# Shaping a nanobody to fit Excisionase

The target is Excisionase: MKTYKPNEYAVEVWFGKVTDKTIRNWIKAGKMPSNTKVEKTPGGQYLIHVNDAPKSNSQTLLDMMKAKAA

The starting binder is a nanobody, numbered sequentially along its chain: QVQLVESGGGMVQPGGSLRLSCAASGFTYGFSFMSWVRRAPGKGPEWVSTINSDNSHIDYADSVKGRFTISRDNAKNTLYLQMNSLKPEDTALYYCAKLEVSDEEPSVYWGQGTQVTVSS

Here is the predicted structure of the unmutated complex.
Amino acid sequence: MKTYKPNEYAVEVWFGKVTDKTIRNWIKAGKMPSNTKVEKTPGGQYLIHVNDAPKSNSQTLLDMMKAKAA
Amino acid sequence: QVQLVESGGGMVQPGGSLRLSCAASGFTYGFSFMSWVRRAPGKGPEWVSTINSDNSHIDYADSVKGRFTISRDNAKNTLYLQMNSLKPEDTALYYCAKLEVSDEEPSVYWGQGTQVTVSS
């Protein structure tokens, strides 16, 4: 399982094409991919735990696309 | 409103080639990803390939690497899948899918699919 802060997740998984604000909005709306678990620290910071998937960040995006299609 | 229309499917013998097209229309905001997903009879959806909107990232399922090539023509707003060395296990309904990214939530769109049949 790999862990990101919202800004790191935006850069590493979404190729910098979304902002950390976008990721925080997705967290608040419950729209994060099904292969993620989100933790909020006592200090109010989000940590995004991503299950080990095939190396490609495209697989994370595809899980999101598949979940939306369901 | 986004519409996706797949075409180019058909019947082909093993080892043959087909090129699928996906015509995209409608209004888009921000960054997007486009994918081919296939569904064989009696099976769940299987991801085939993805390309992002600026072509900076392309990926393939292991089962199609080296045989299939995804591309897009942004001027025509069209996604392509060149399929070579086709095998019977490639028989499926092929869907074009688009994930649009926005600050509020992503939007996912699907086409109706185009049938590919590979039979001896």

All structures and binding effects described here come from computation, not from measurement.

## The binder's face and its supporting residues

Problem: Do F33L, K98V and L99F strengthen the binder's hold on the target?

Solution: No, predicted binding gets weaker, so the starting design remains the current lead. In it, binder Phe33 rests against target Trp14 and Phe15, binder Leu99 also meets Trp14, and binder Lys98 has no steady contact. The variant cannot be placed reliably on the target, so disturbed packing around these aromatic rings is only a possible cause.

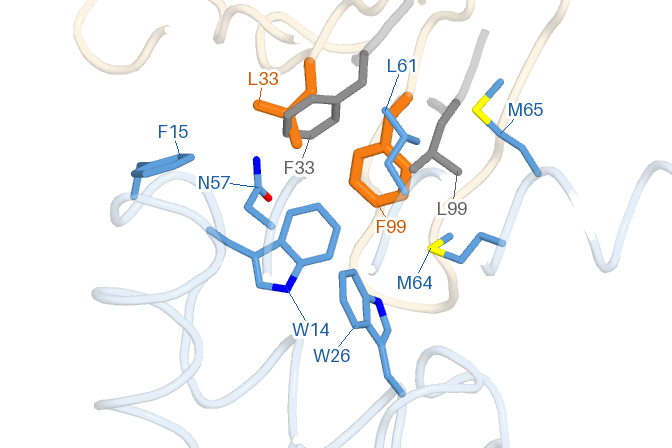
L99F and F33L near target Trp14 and Phe15, with old side chains gray, new ones orange and target residues blue. Each close-up shows one of several predicted models, with close polar atoms joined by dashes; the text counts only contacts that most of the models share.

Problem: What is the expected affinity change for S35I, T50Y, D59N and K98L?

Solution: A predicted decrease. In the current lead, binder Thr50 and Asp59 graze target Ser58, while binder Ser35 and Lys98 lack steady partners. The larger isoleucine and tyrosine might crowd this face, but the variant's position is too uncertain to tell.

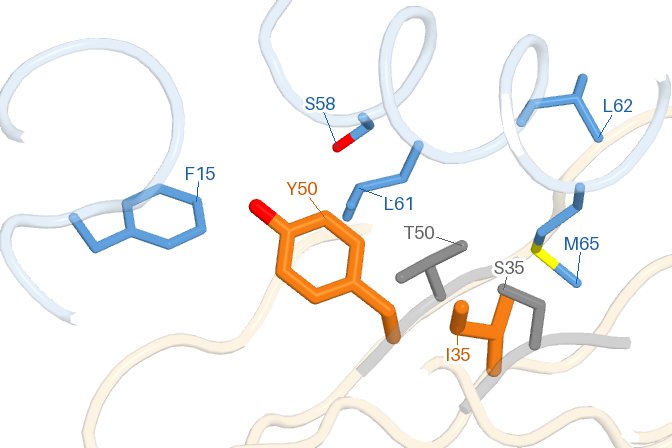
T50Y and S35I with target Ser58, Leu61 and Leu62.

Problem: Would you keep or drop the variant with F33W and L99P?

Solution: Drop it; modelled binding suffers. Both edits replace binder residues that lie against target Trp14, and no dependable complex emerges. Tryptophan needs more room than phenylalanine, while proline restricts the backbone and lacks leucine's reach, so either could spoil the fit.

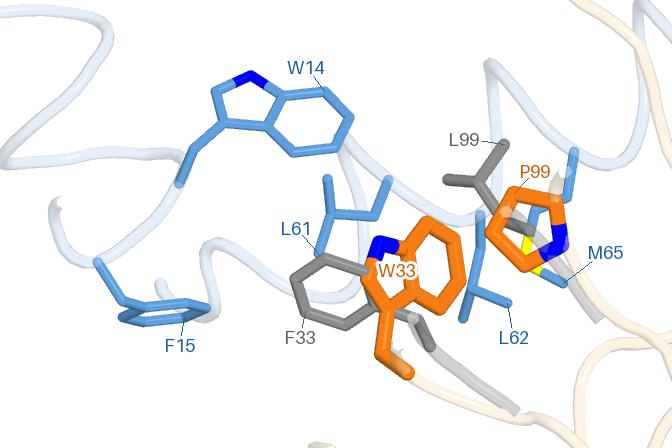
F33W and L99P, laid onto the earlier design's pose, beside target Trp14 and Phe15.

## CDR3 and the surface around target Trp26

Problem: Is the variant with F31Y, E105G and P106L a poorer binder than the current lead?

Solution: No, it is predicted to bind better, and it becomes the current lead. Binder Leu106 keeps proline's contacts with target Trp26 and Met64 and also reaches Trp14. Binder Tyr31 lies against target Lys17 as phenylalanine did, while Gly105 gives up a salt bridge to target Lys31. In the binder's framework, Val37 gains target Leu62, and Trp47 gains target Lys55 and a hydrogen bond to Ser58. Fuller hydrophobic packing may outweigh the lost charge pair, though no edit is tested alone.

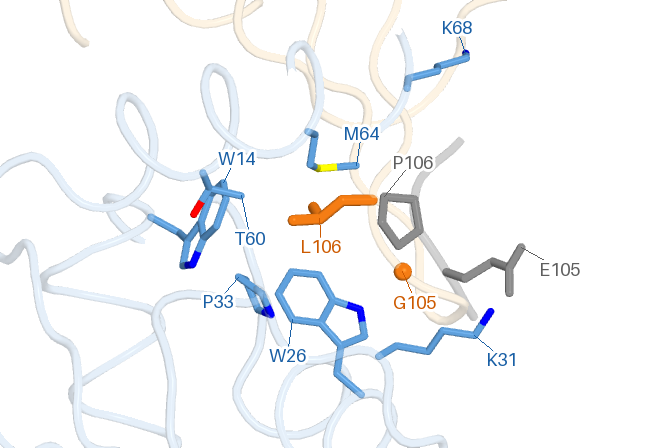
P106L and E105G among target Trp14, Trp26, Lys31 and Met64.

Problem: Could S102T and L106P give the binder a tighter hold?

Solution: No, the computed hold is looser. Binder Thr102 preserves the backbone hydrogen bond to target Trp26, but restoring proline at 106 loses target Trp14. Binder Val108 also loses its backbone hydrogen bond to target Lys68. These losses make proline the likelier cause.

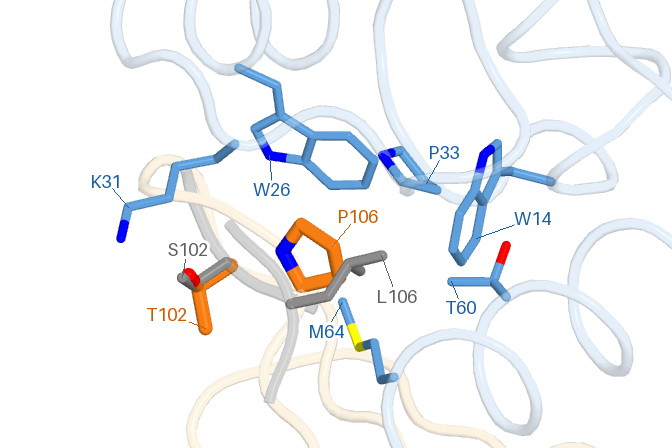
L106P and S102T with target Trp14, Trp26 and Met64.

Problem: Do F33T, V101Y, E104D and G105E strengthen binding?

Solution: No, predicted binding is far weaker, with no trustworthy placement. In the current lead, binder Phe33 covers target Trp14, Phe15 and Lys17, and binder Val101 sits against target Trp14, Val18 and Trp26. Binder positions 104 and 105 only brush the target. Removing one ring and forcing another into valine's space plausibly disrupts the aromatic patch.

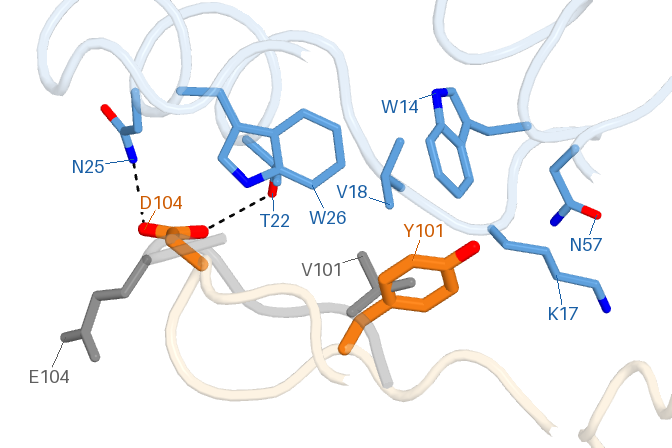
V101Y and E104D near target Trp14, Val18 and Trp26.

Problem: What affinity change would you expect from S56G, H57L, S102T and D103E?

Solution: A large computed decrease. Before the edits, binder Ser56 skims target Lys17, binder His57 leans on target Phe15, and binder Ser102 and Asp103 hydrogen-bond to target Trp26 and Thr22, respectively. Losing the histidine ring or lengthening the acid may matter, but the new contacts cannot be read reliably.

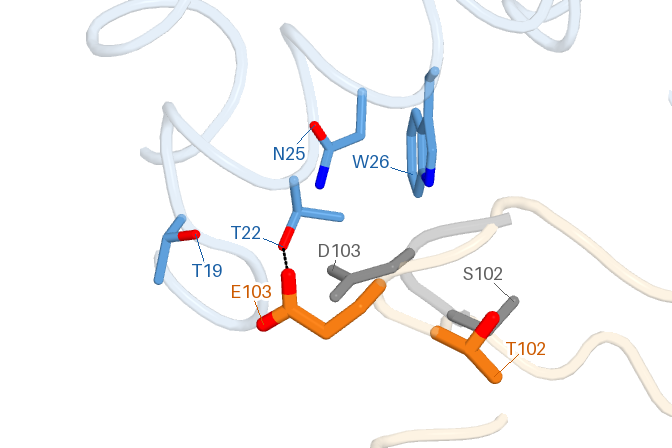
D103E and S102T beside target Thr22, Asn25 and Trp26.

Problem: Would you keep or drop D103R, S107G and V108T?

Solution: Drop them; predicted binding suffers badly, and no convincing arrangement is found. Arginine replaces the short binder acid that bonds to target Thr22. Threonine adds a hydroxyl where binder Val108 meets the nonpolar target Met64, and glycine at 107, a position with little contact, may loosen the loop. Any of these could contribute.

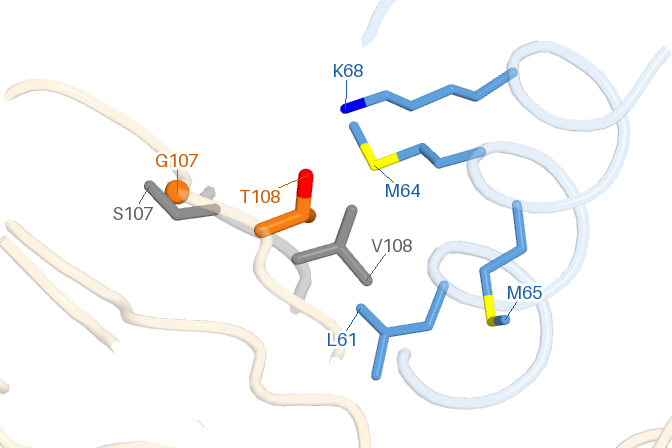
V108T and S107G near target Met64, Met65 and Lys68.

Problem: Is the variant with L99D and S102F a poorer binder than the current lead?

Solution: Yes, far poorer by prediction, with no clear binding position. Binder Leu99 nestles among target Trp14, Leu61 and Met64, where burying a charged aspartate would probably be costly. Phenylalanine also adds bulk where the binder's backbone bonds to target Trp26, so the blame may be shared.

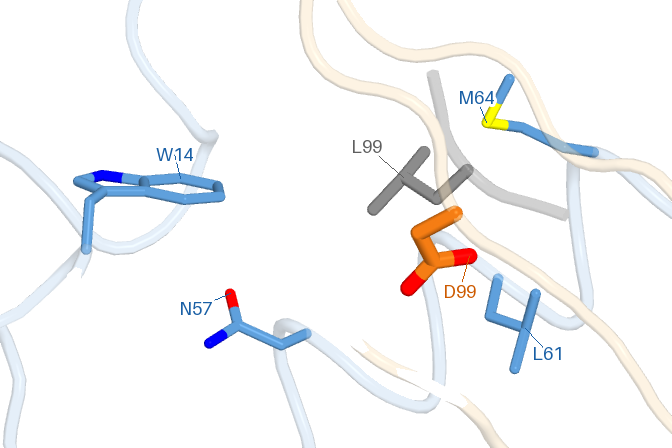
L99D among target Trp14, Leu61 and Met64.

## The loops around target Trp14, Phe15 and Lys17

Problem: Could Y31Q, S35V, N52Y and D103E tighten the hold?

Solution: No, the modelled hold is looser, despite several new contacts. Binder Gln31 trades packing against target Lys17 for a hydrogen bond to its backbone, binder Tyr52 settles against the same lysine, and binder Val35 reaches target Met65. However, binder Glu103 loses aspartate's hydrogen bond to target Thr22, and contacts with target Lys55 and Leu61 disappear elsewhere. The gains seem too small to repay those losses.

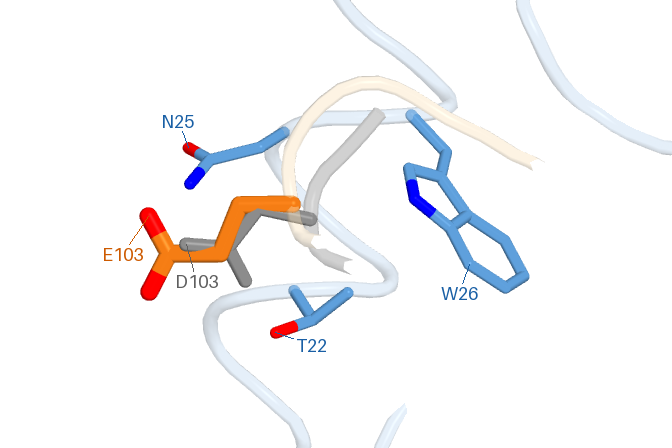
D103E with target Thr22, Asn25 and Trp26.

Problem: Do Y29S, H57Y, E100D and L106P strengthen the binder's grip?

Solution: No, computed binding weakens. Binder Tyr57 keeps target Phe15 and adds Lys17, while binder positions 29 and 100 have no steady contact before or after. Binder Pro106 again covers less than leucine, this time missing target Met64. The binder also shifts, and its framework loses contacts with target Lys55, Leu62 and Met65, which may add to the cost.

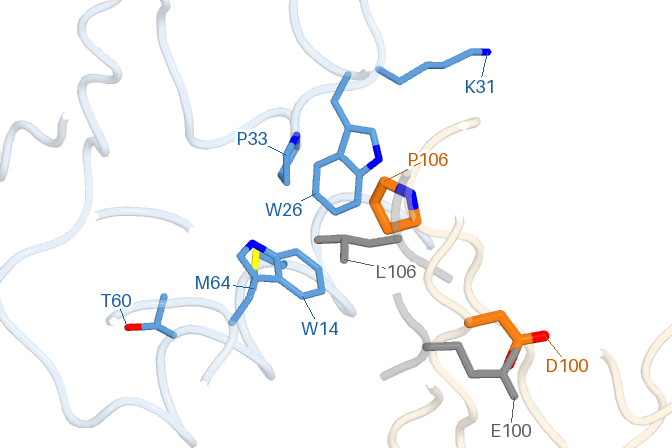
L106P and E100D with target Trp14, Trp26 and Met64.

Problem: What is the expected affinity change for N52T, S53D, V101A and S102T?

Solution: A predicted increase, making this variant the current lead. Binder Thr52 rests on target Phe15, whereas asparagine only grazed Lys17. Binder Ala101 lets go of target Val18 but keeps Trp14 and Trp26. On the binder, Thr102 retains its backbone bond and Asp53 has no steady partner.

Nearby, binder Tyr31 gains target Trp14 as binder Phe33 leaves it for target Asn57 and Leu61, and framework contacts with target Leu62 and Ala69 lapse. The smaller alanine may allow this repacking, but the gain belongs to the edits as a group.

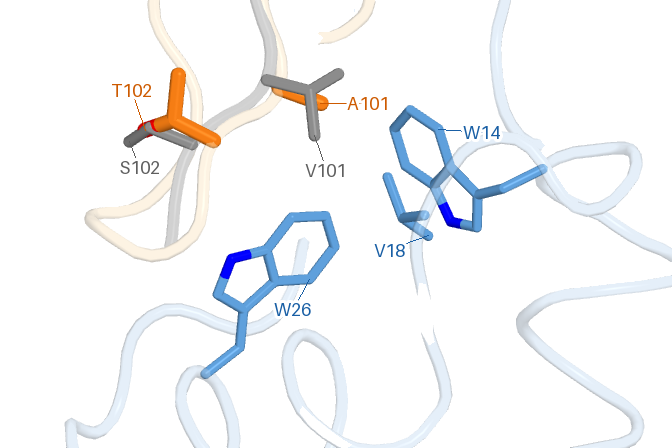
V101A and S102T beside target Trp14, Val18 and Trp26.

## The helix around target Leu61 and the interface rim

Problem: Would you keep or drop S35D, A101F and L106N?

Solution: Drop them; expected binding falls sharply, leaving no credible complex. In the current lead, binder Ser35 touches target Leu61, and binder Ala101 and Leu106 share target Trp14 and Trp26, with the leucine extending to Pro33 and Met64. A charge, a bulky ring and a polar amide could each be a poor match for these closely packed, nonpolar sites.

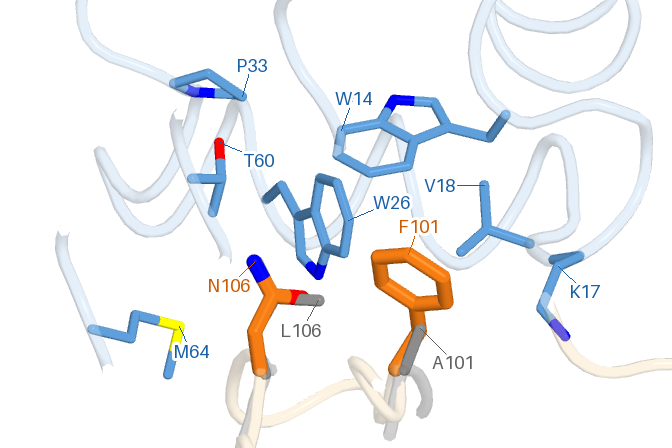
L106N and A101F among target Trp14, Trp26, Pro33 and Met64.

Problem: Do T52I and A97Y make a poorer binder than the current lead?

Solution: Yes, a much poorer one in the prediction. Binder Ala97 fits against target Leu61 and Met65, but tyrosine keeps only Met65. Binder Ile52 meets target Lys17 instead of Phe15. The binder shifts, separating its Tyr31 from target Trp14 and its Ser35 from target Leu61, which suggests that the large ring wedges against the helix.

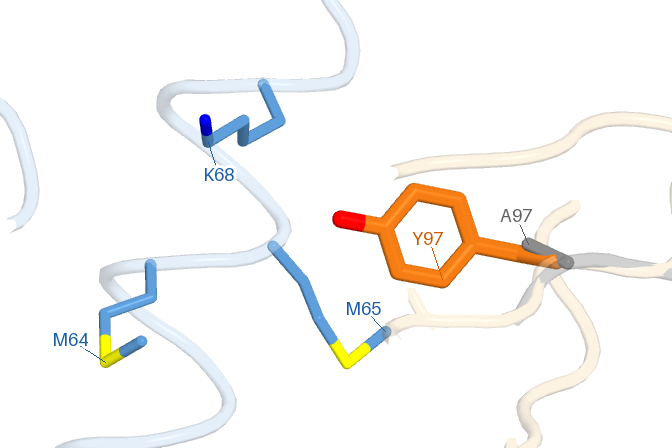
A97Y near target Met64, Met65 and Lys68, with the old binder laid onto the new pose.

Problem: Could A97W, T102M and L106W give a tighter hold?

Solution: No, the predicted hold is far looser. Binder Trp97 leaves target Leu61 and lies along Met65, Lys66 and Ala69. Binder Trp106 gains hydrogen bonds to target Lys31 and Lys68 but loses Trp14, while binder Met102 keeps the backbone bond to target Trp26. Binder Tyr31 and Ser35 again lose target Trp14 and Leu61, respectively. The added bulk appears to exchange central contacts for less useful peripheral ones.

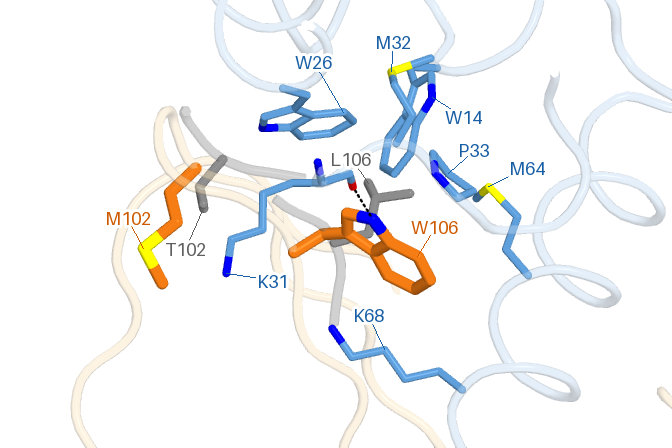
L106W and T102M with target Trp14, Trp26, Lys31 and Lys68.

Problem: Do D54S and S107Y strengthen the binder's hold on the target?

Solution: Yes, predicted binding strengthens, and this variant becomes the current lead. Binder Ser54 gives up aspartate's salt bridge to target Lys17, and binder Tyr107 only skims target Met64, as serine did. Binder Thr52 loses target Phe15, and backbone hydrogen bonds to target Lys55 and Lys31 also go. The contacts do not explain the improvement.

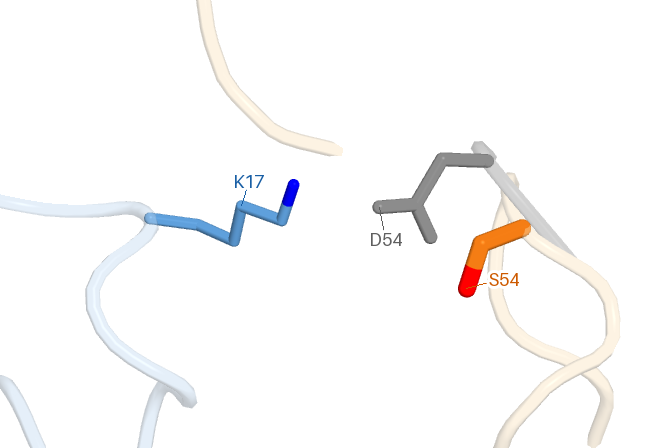
D54S beside target Lys17.

## What Excisionase wants from a binder

The best design overall carries F31Y, N52T, S53D, D54S, V101A, S102T, E105G, P106L and S107Y. It is predicted to bind far better than the starting design, and its interface is modelled with confidence.

Its sequence is: QVQLVESGGGMVQPGGSLRLSCAASGFTYGYSFMSWVRRAPGKGPEWVSTITDSNSHIDYADSVKGRFTISRDNAKNTLYLQMNSLKPEDTALYYCAKLEATDEGLYVYWGQGTQVTVSS

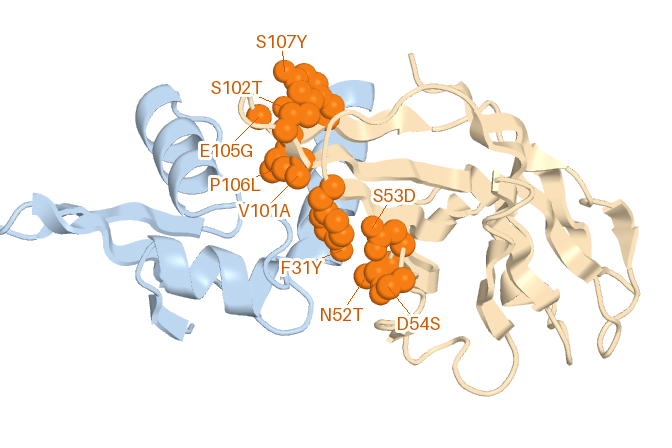
The whole final complex, with the target pale blue, the binder pale orange and side chains that differ from the start as orange spheres.

The predictions favor closely fitted nonpolar side chains around target Trp14 and Trp26. Binder Leu99 links target Trp14 to the helix at Thr60 and Leu61, a small binder Ala101 touches both tryptophans, and binder Leu106 spans both and reaches target Pro33 and Met64. Rings complete this surface: binder Tyr31 against target Trp14 and Lys17, binder Phe33 against target Asn57 and Leu61, and binder His57 against target Phe15.

Along the helix, the favored design keeps binder Ser35 and Ala97 small, with further packing from its Val37, Trp47, Val108 and Trp110. Its polar links join binder Asp103 to target Thr22, the backbone of binder Thr102 to target Trp26, binder Thr50 to target Ser58, and binder Asp59 to target Lys55. Salt bridges to target Lys17 and Lys31 appear dispensable.

On the binder, the predictions disfavor large rings at 97 or 101, replacing Leu99 or Leu106, and lengthening Asp103. Because every variant combines edits, these preferences are inferences from recurring patterns, and together they favor preserving the central hydrophobic fit over adding contacts at the rim.